Design review: a minibinder for a branched-chain amino acid transport system ATP-binding protein

Target sequence (possibly one domain of the protein): MSAAGTLDERYQKQRTLLRVDGLTAGYGAAPVLHDVRLRVRAGEIVAVLGANGAGKTTLLRTLSGLVRADRGSVVFDGEDLAGVRVEQMVRRGIAHVPEGRGVVTELTVEENLRLGGLWRRDRADAARALDEVYGLFPALAQRRASAGHQLSGGERQMLALGRALIGRPRLLLLDEPSLGLAPKVTAQIMALLRDLRDRTGLAVLLVEQNVRSALSIADEGIVLSLGRVATRNRATELRDDADLRHAYLGF

Starting binder, 90 residues: MKLSSLVNKLQRIFNSYPDAAYDFLDLLKYILLAARYGQYSKEEIDESLEVLEELSREAIEKFSQDEDYDPSIESEFEDILSELEKFRRE

The predicted pose of the binder on its target:
Amino acid sequence: MSAAGTLDERYQKQRTLLRVDGLTAGYGAAPVLHDVRLRVRAGEIVAVLGANGAGKTTLLRTLSGLVRADRGSVVFDGEDLAGVRVEQMVRRGIAHVPEGRGVVTELTVEENLRLGGLWRRDRADAARALDEVYGLFPALAQRRASAGHQLSGGERQMLALGRALIGRPRLLLLDEPSLGLAPKVTAQIMALLRDLRDRTGLAVLLVEQNVRSALSIADEGIVLSLGRVATRNRATELRDDADLRHAYLGF
Amino acid sequence: MKLSSLVNKLQRIFNSYPDAAYDFLDLLKYILLAARYGQYSKEEIDESLEVLEELSREAIEKFSQDEDYDPSIESEFEDILSELEKFRRE
């Protein structure tokens, strides 16, 4: 690491992993996103903030292929994602953890985790990926034979994250992972995301209402308002500048 | 994981869990990808497709009763089933 900055600052500036230009999308005749522009660099955590109804979930659904864009482009690692189906995003290194914990409740913890790698033929690698995830979530390892419905909300959230991480994504799209969780569990999830970014270069696009928690680990913050990017700032600026906080975040 | 075993565990998925529709959509994604990567044969898909279709119809019905109903999710169920049907016939 150079004396000029942190390990990741120079790397981040050199490489864009996700580029979104002019994105307009919605449900039939009623657009929700309007000319959205953003980027996520390799190893960057970008927080997407804003009120309910601002388009945060629609943004993640569009990036993961669940919602088709009406206009604009989404380029991932140099590849235009136009026409890429939702199930093929995992193979390209994009994982989406939607709101609501996203686990199959009738399957065990281990069965849920294995879904994330169901398509892989290399059984030794699949076993290694599973072991890595159990290392990240020891509580899941203790509960591997339990059905998904036997887990607490925090454990379900960790399971949804673990399943997404089995595929070793390069970009993780997270929709309100702290919703309804105790502050201690929220802190554990946020610390894990930071650790994964620092150790593996994982990029994260994190939608959150828990502004303070999201900004505590994010490199950049984007405020989405009425389907448009209202501002983009370094997370430190959004936390530390009272005028920016009051203007865009309401605290 | 064998497809018939997975599908057998899922036959009661919606009895207690209204939000399972999103979980089931995610599962269908993984099944389709697995089929295309050779982890499930045409015969395995054929054996399970009727049950997957029934479960998908049940998921759509329960999802359509949600205040946050999103037609694009329903359309995606239909698209994935269509892709599985095409895979079976190829």
């Amino acid at each position: 690491m150079s004396a000029a900055g942190t390990l990741d600052e120079r790397y981040q500036k050199q490489r864009t992993l996700l580029r979104v230009d002019g994105l307009t999308a919605g449900y039939g005749a009623a657009p929700v996103l309007h000319d959205v522009r953003l980027r996520v660099r390799a190893g960057e955590i970008v927080a997407v903030l804003g009120a309910n109804g601002a388009g945060k979930t629609t943004l993640l659904r569009t990036l993961s292929g669940l919602v088709r864009a009406d206009r604009g482009s989404v380029v991932f690692d140099g590849e235009d994602l136009a026409g890429v189906r939702v199930e093929q995003m995992v193979r390209r290194g994009i994982a989406h953890v939607p709101e609501g914990r996203g686990v199959v409740t009738e399957l065990t913890v281990e069965e849920n985790l294995r879904l994330g790698g169901l398509w892989r033929r290399d059984r030794a690698d699949a076993a290694r990926a599973l072991d890595e995830v159990y290392g990240l979530f020891p509580a899941l390892a203790q509960r591997r034979a339990s059905a998904g419905h036997q887990l607490s909300g925090g454990e379900r959230q960790m399971l949804a994250l673990g399943r997404a991480l089995i595929g070793r994504p390069r970009l993780l799209l997270l929709d309100e992972p702290s919703l309804g969780l105790a502050p201690k569990v929220t802190a554990q999830i946020m610390a894990l995301l930071r650790d994964l970014r620092d150790r593996t270069g994982l990029a994260v696009l994190l939608v959150e209402q828990n502004v303070r928690s999201a900004l505590s680990i994010a490199d950049e913050g984007i405020v989405l308002s009425l389907g448009r990017v209202a501002t983009r700032n370094r997370a430190t600026e959004l936390r530390d500048d009272a005028d920016l906080r009051h203007a865009y975040l309401g605290f | 994981m064998k497809l018939s075993s997975l599908v057998n565990k899922l036959q009661r998925i919606f009895n207690s869990y209204p939000d399972a529709a999103y979980d089931f959509l995610d599962l269908l994604k993984y099944i389709l990808l697995a089929a295309r990567y050779g982890q499930y044969s045409k015969e395995e898909i054929d054996e399970s497709l009727e049950v997957l279709e029934e479960l998908s119809r049940e998921a759509i019905e329960k999802f359509s009763q949600d205040e946050d109903y999103d037609p694009s999710i329903e359309s995606e169920f239909e698209d994935i089933l269509s892709e599985l049907e095409k895979f079976r016939r190829e």

The site combined a hydrophobic patch (target Leu107, Leu115, Leu118 and Trp119), the target's Gly102 to Glu106 loop and a rim rich in arginine. The binder's helix 2 lay across it, flanked by helices 1 and 4. All structures and outcomes here reflect a prediction model's view of the interface, and none was measured in a lab. Each round edited the best binder so far, called the template, and was compared with it.

Round 1. Leu32Tyr + Ser72Gly was predicted to weaken binding greatly. Leu32 had rested against target Glu87, and Ser72 against target Tyr27, but the variant could not be placed reliably. A bulky ring on helix 2 or a flexible glycine in helix 4 might have been responsible.

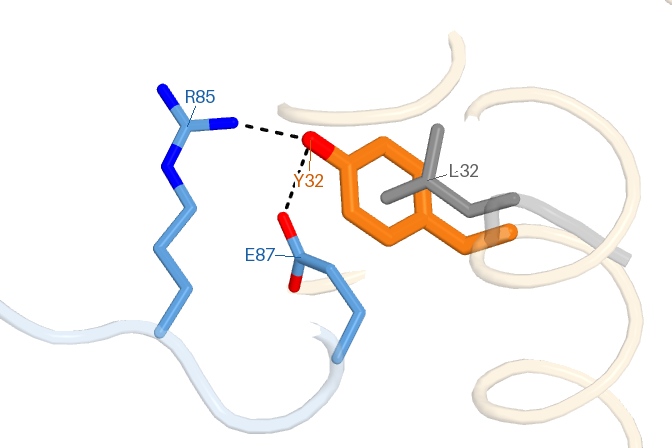
Leu32Tyr near target Arg85 and Glu87, with the old side chain gray, the new one orange and target residues blue. Here and below, any dashes link polar atoms that lie close in one sampled model; the description keeps to bonds found in a majority of the models.

Round 2. Gln39Trp + Ile80Trp sharply weakened predicted binding. Loop residue Gln39 had contacted target Trp119 and Arg121, while Ile80 in helix 4 only grazed target Arg85. No dependable complex emerged, so neither tryptophan could be singled out.

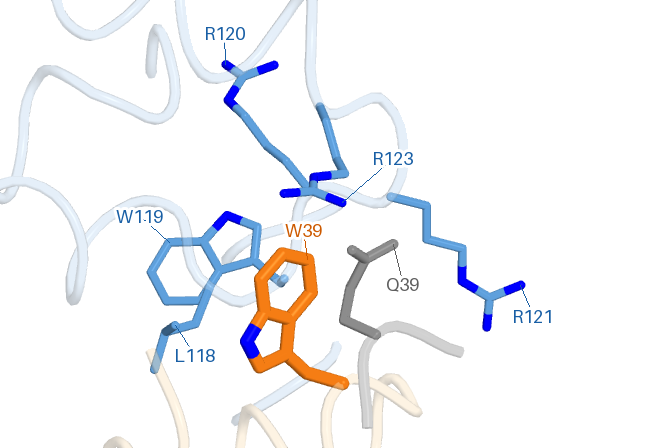
Gln39Trp beside target Trp119, Arg121 and Arg123.

Round 3. Leu27Phe + Ala34Val + Gly38Asn was expected to weaken binding severely. In helix 2, Leu27 had met target Leu115, and Ala34 target Leu118 and Trp119; Gly38 had no lasting contact. The variant's placement was uncertain, perhaps because larger side chains crowded the hydrophobic patch.

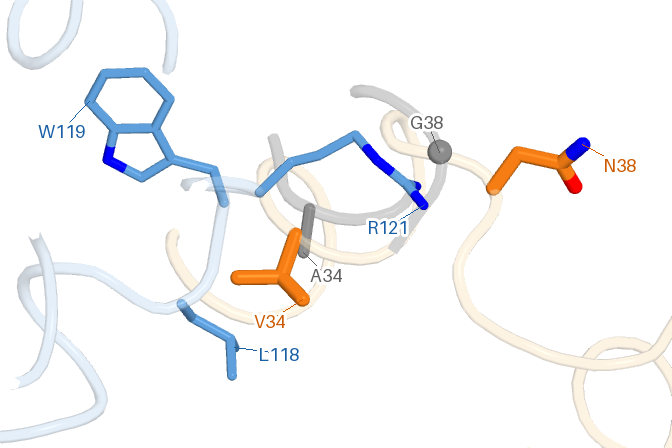
Ala34Val and Gly38Asn, overlaid on the earlier design's pose, with target Leu118, Trp119 and Arg121.

Round 4. With Ile13Leu + Ala34Tyr, modelled binding became far weaker. Ile13 in helix 1 had brushed target Val104 to Glu106, and again no trustworthy arrangement was found. Both enlargements of Ala34 had now fared badly, suggesting limited room, although neither was tested alone.

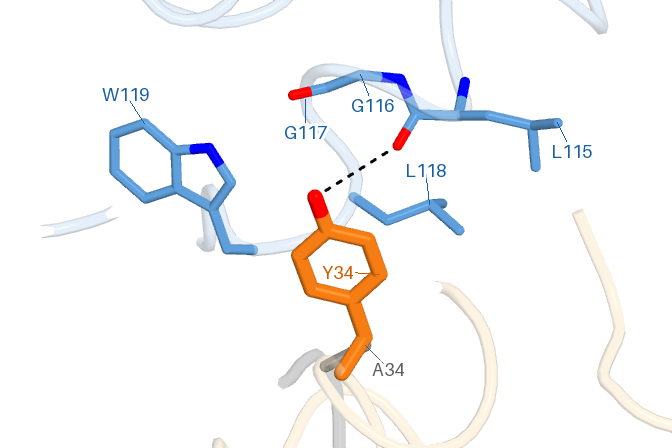
Ala34Tyr beside target Leu115, Leu118 and Trp119.

Round 5. Gln39Pro was predicted to strengthen binding and became the template. Proline kept the contact with target Arg121 and exchanged target Trp119 for Arg123. The binder resettled: its Met1 reached target Arg114 and Leu118, and its Tyr30 hydrogen-bonded to target Arg163, while contacts with target Gly102, Thr105 and Leu107 were lost. Proline restricts the backbone, so it may have set the loop in a shape that suited this position.

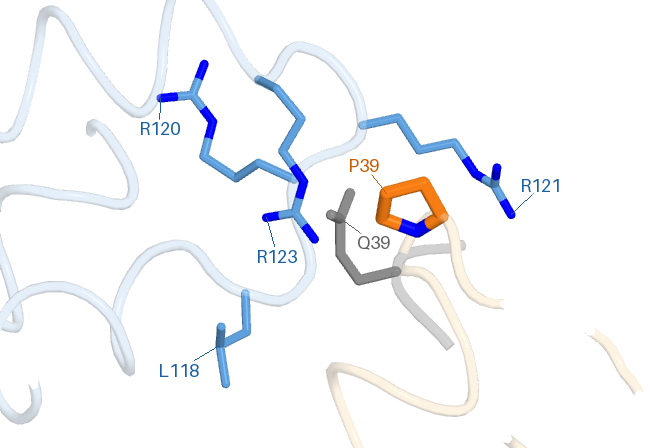
Gln39Pro near target Arg121 and Arg123, with the earlier binder overlaid on the variant's pose.

Round 6. Lys2Ser + Asp23Ser strengthened predicted binding, and both edits entered the template. Position 2 had no persistent contact either way. In helix 2, Asp23 had lain against target Val104 and Thr105. Ser23 still touched Val104, and hydrogen-bonded to the target's Thr105 backbone, Thr105 side chain and Glu106. A neutral hydroxyl plausibly suited this acidic spot better than a carboxylate, though the edits were not separated. Binder Tyr22 and Asp26 also engaged target Arg101.

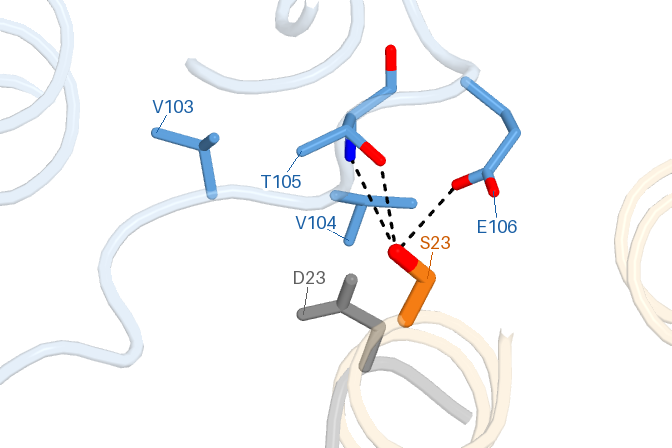
Asp23Ser beside the target loop from Val103 to Glu106.

Round 7. For Tyr30Arg + Arg36Met + Pro39Leu, the prediction was much weaker binding. The variant had no credible docking position. It removed Arg36's positive charge near target Arg85, but replaced the ring that touched target Leu115 and Arg163 with another positive charge and gave up the loop proline. Either of those last changes could have been costly.

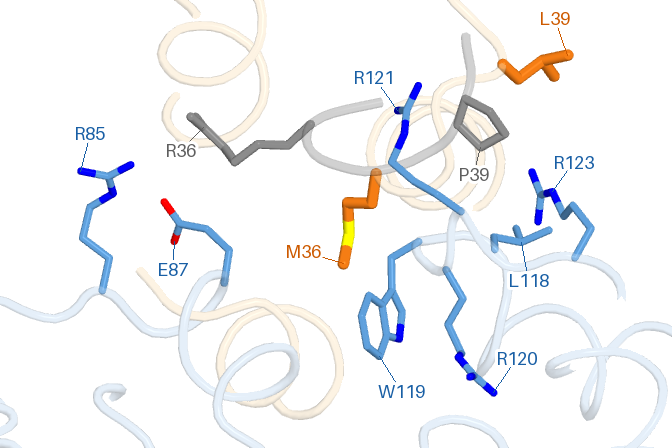
Pro39Leu and Arg36Met, overlaid on the earlier design's pose, with target Arg85, Glu87, Arg121 and Arg123.

Round 8. Met1Gln + Leu6Ile + Leu33Phe was predicted to weaken binding substantially. Gln1 lost methionine's contacts with target Arg114 and Leu118, while Ile6 stayed on Leu118. Phe33 retained target Glu87, Val90 and Trp119 and added Arg91. Elsewhere, binder Leu27 left target Val104, and binder Asp26 lost its salt bridge to target Arg101. Those losses may have outweighed the ring's extra reach.

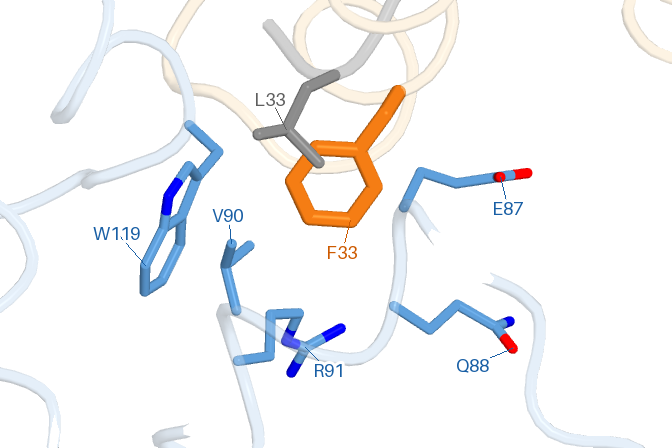
Leu33Phe among target Glu87, Val90, Arg91 and Trp119.

Round 9. Tyr30His weakened computed binding by a wide margin. Histidine still touched target Leu115 and Arg163 but lacked tyrosine's hydrogen bond to Arg163. Binder Tyr22 and Asp26 also let go of target Arg101. In this template, the shorter side chain seemed to cost polar anchoring without supplying a replacement.

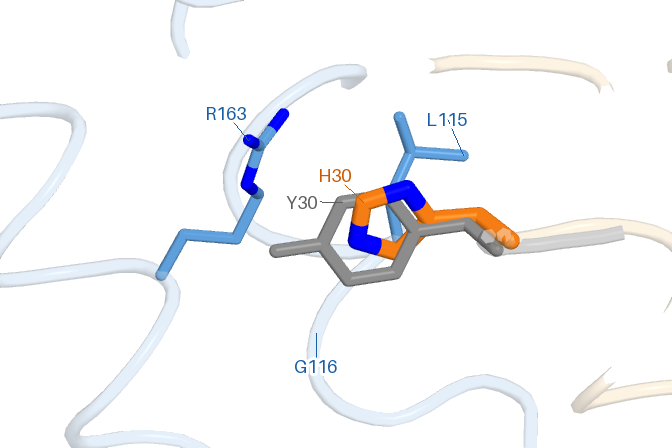
Tyr30His near target Leu115, Gly116 and Arg163.

Round 10. Leu27Ala + Tyr30Phe + Gly38Phe brought a steep fall in predicted binding strength. The complex was too uncertain to read. The edits shortened the leucine touching target Val104 and Leu115, removed the hydroxyl near target Arg163, and added bulk where Gly38's backbone had hydrogen-bonded to target Arg121. Their effects could not be separated.

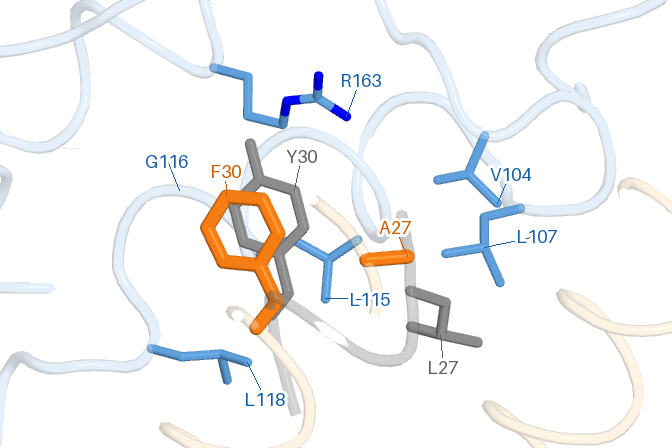
Tyr30Phe and Leu27Ala with target Val104, Leu107, Leu115 and Arg163.

Round 11. Leu33Ile + Glu76Gln + Glu83Arg was expected to weaken binding greatly. Ile33 kept target Glu87 and Trp119 but lost Val90. In helix 4, Gln76 gave up a salt bridge to target Arg101, as did the unedited Asp26 in helix 2. Arg83 removed a negative charge near target Glu87 but found no partner. Poorer packing and lost charge pairing were both plausible causes.

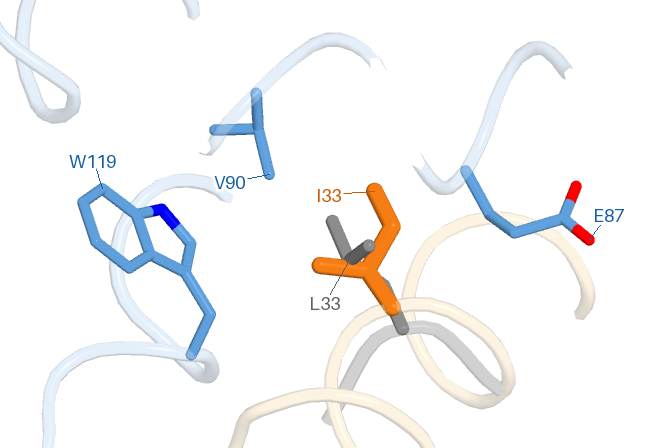
Leu33Ile near target Glu87, Val90 and Trp119.

Round 12. Met1Phe + Lys29Phe + Glu76Lys weakened modelled binding. The binder moved, with Phe1 trading target Arg114 for Glu111 while keeping Leu118. Phe29 touched target Val86, where lysine had instead sat unfavorably near target Arg101. However, binder positions 76 and 26 lost their salt bridges to Arg101, and binder Tyr40 lost its hydrogen bond to target Arg123. The new aromatic contacts apparently did not compensate.

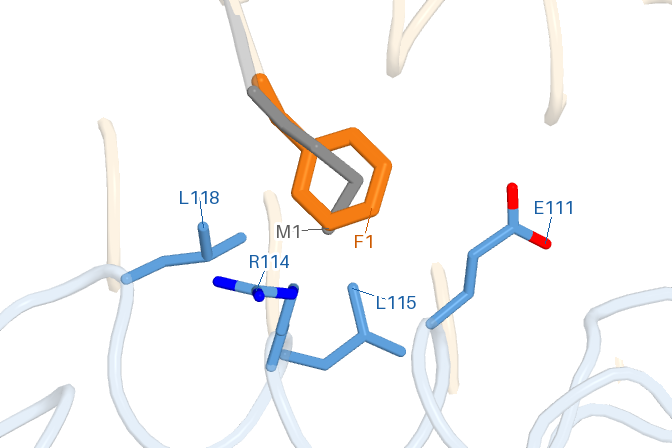
Met1Phe with target Glu111, Arg114, Leu115 and Leu118.

Round 13. Tyr22Asp + Tyr30His + Ala34Gly was predicted to strengthen binding, and all three edits joined the template. Asp22 lost tyrosine's contact with target Arg101. His30 again touched target Leu115 and Arg163 without the hydrogen bond, and Gly34 only skimmed target Leu118 and Trp119. Binder Asp26 switched its salt bridge from target Arg101 to Arg163, and gained contact with target Val104 and a hydrogen bond to its backbone. Since Tyr30His alone had fared poorly, its companions mattered. Smaller side chains may have let helix 2 settle so that Asp26 supplied the missing anchor.

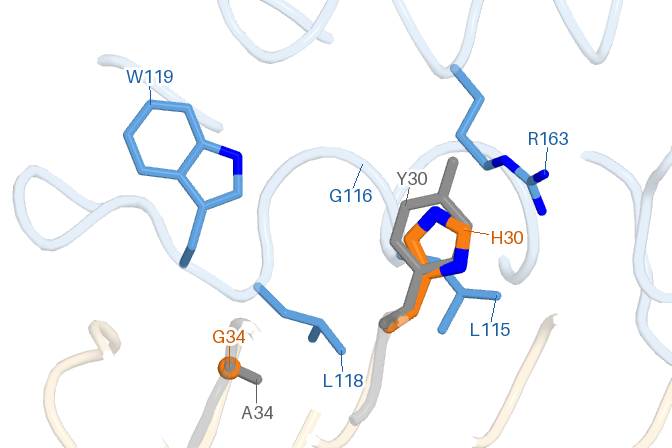
Tyr30His and Ala34Gly with target Leu115, Leu118, Trp119 and Arg163.

Round 14. Leu33Pro made predicted binding far weaker. Proline kept target Glu87 and Val90 and added Trp119, and binder His30 even gained a hydrogen bond to target Arg163. But binder Ser23 lost its contact with target Val104 and its hydrogen bonds to target Thr105. Proline lacks a backbone NH and probably distorted helix 2, disturbing an anchor several turns away.

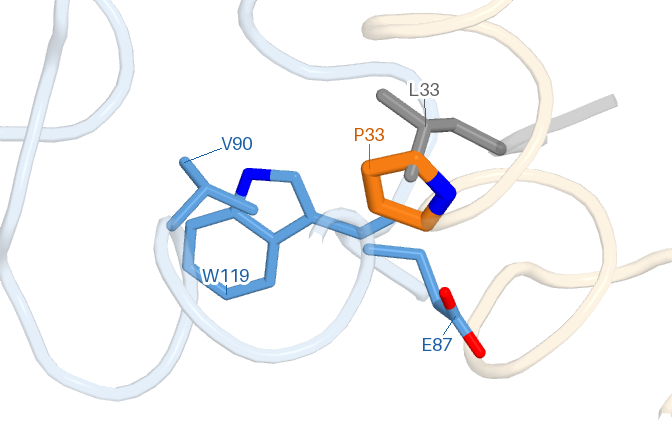
Leu33Pro near target Glu87, Val90 and Trp119.

Round 15. Ala20Arg was predicted to weaken binding. The loop alanine had hardly reached target Glu106, whereas arginine lay against it and formed a salt bridge. Binder Leu6 also gained target Leu115. These contacts did not explain the decline.

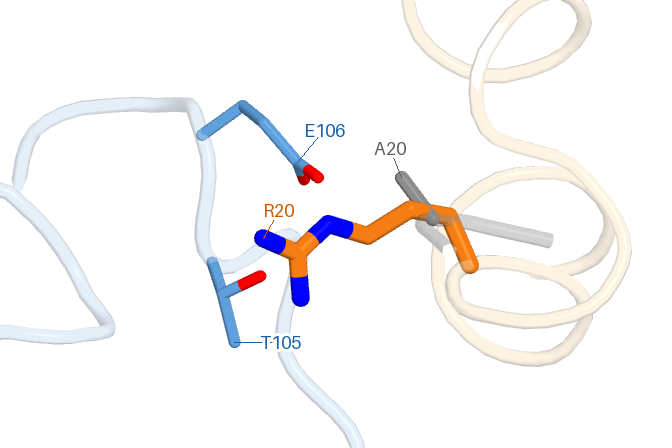
Ala20Arg beside target Thr105 and Glu106.

Round 16. Ser72Glu left predicted binding about the same and was not kept. Ser72 in helix 4 no longer had a regular partner, and glutamate formed a salt bridge with target Arg61. At the edge of the site, that pairing may only have repaid the cost of displacing water.

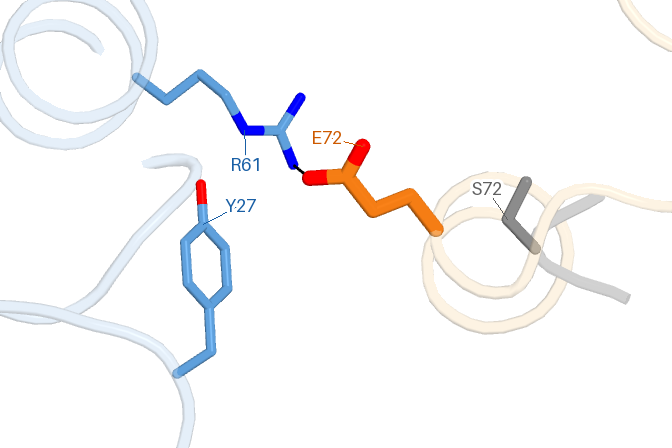
Ser72Glu near target Tyr27 and Arg61.

Round 17. Leu32Ile made no appreciable difference to expected binding, and the template stayed. Neither side chain maintained contact with the target, consistent with a conservative swap away from the interface.

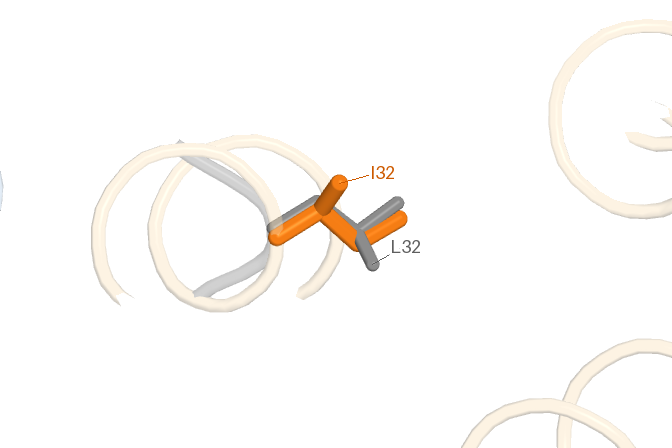
Leu32Ile, with no target residue close enough to be drawn.

The best design came from round 13 and carried Lys2Ser + Tyr22Asp + Asp23Ser + Tyr30His + Ala34Gly + Gln39Pro. It was predicted to bind far more strongly than the starting binder, through a confidently modelled interface.

Final sequence: MSLSSLVNKLQRIFNSYPDAADSFLDLLKHILLGARYGPYSKEEIDESLEVLEELSREAIEKFSQDEDYDPSIESEFEDILSELEKFRRE

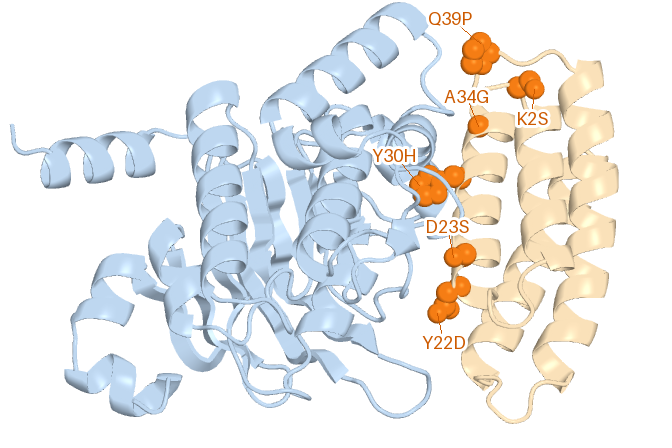
The whole final complex, with the target pale blue, the binder pale orange and side chains that differ from the start as orange spheres.

The predictions favored an intact helix 2 with polar anchors beside its hydrophobic contacts. They favored a small hydroxyl at binder position 23 for target Thr105 and Glu106, and a carboxylate at 26 for the target's Val104 backbone and Arg163. Leucine suited binder position 27, against target Val104, Leu107 and Leu115, and position 33, against target Glu87 and Val90. Position 30 held a ring against target Leu115 and Arg163, with histidine favored only alongside binder Asp22 and Gly34. Position 34 appeared to need a very small residue.

At the end of that helix, binder Tyr37, Gly38, Pro39 and Tyr40 together engaged target Arg91, Trp119, Arg121 and Arg123, with Pro39 the only improvement shown by an edit made alone. On the other flank, binder Met1 and Leu6 covered target Arg114 and Leu118, and binder Lys9 paired with target Glu111.

The predictions argued against proline within helix 2 and, less certainly because the edits came in groups, against added bulk at binder positions 27, 33, 34 and 38. Extra salt bridges from binder positions 20 and 72 brought no predicted benefit, so the priority was to preserve the anchors at 23 and 26 and the proline at 39.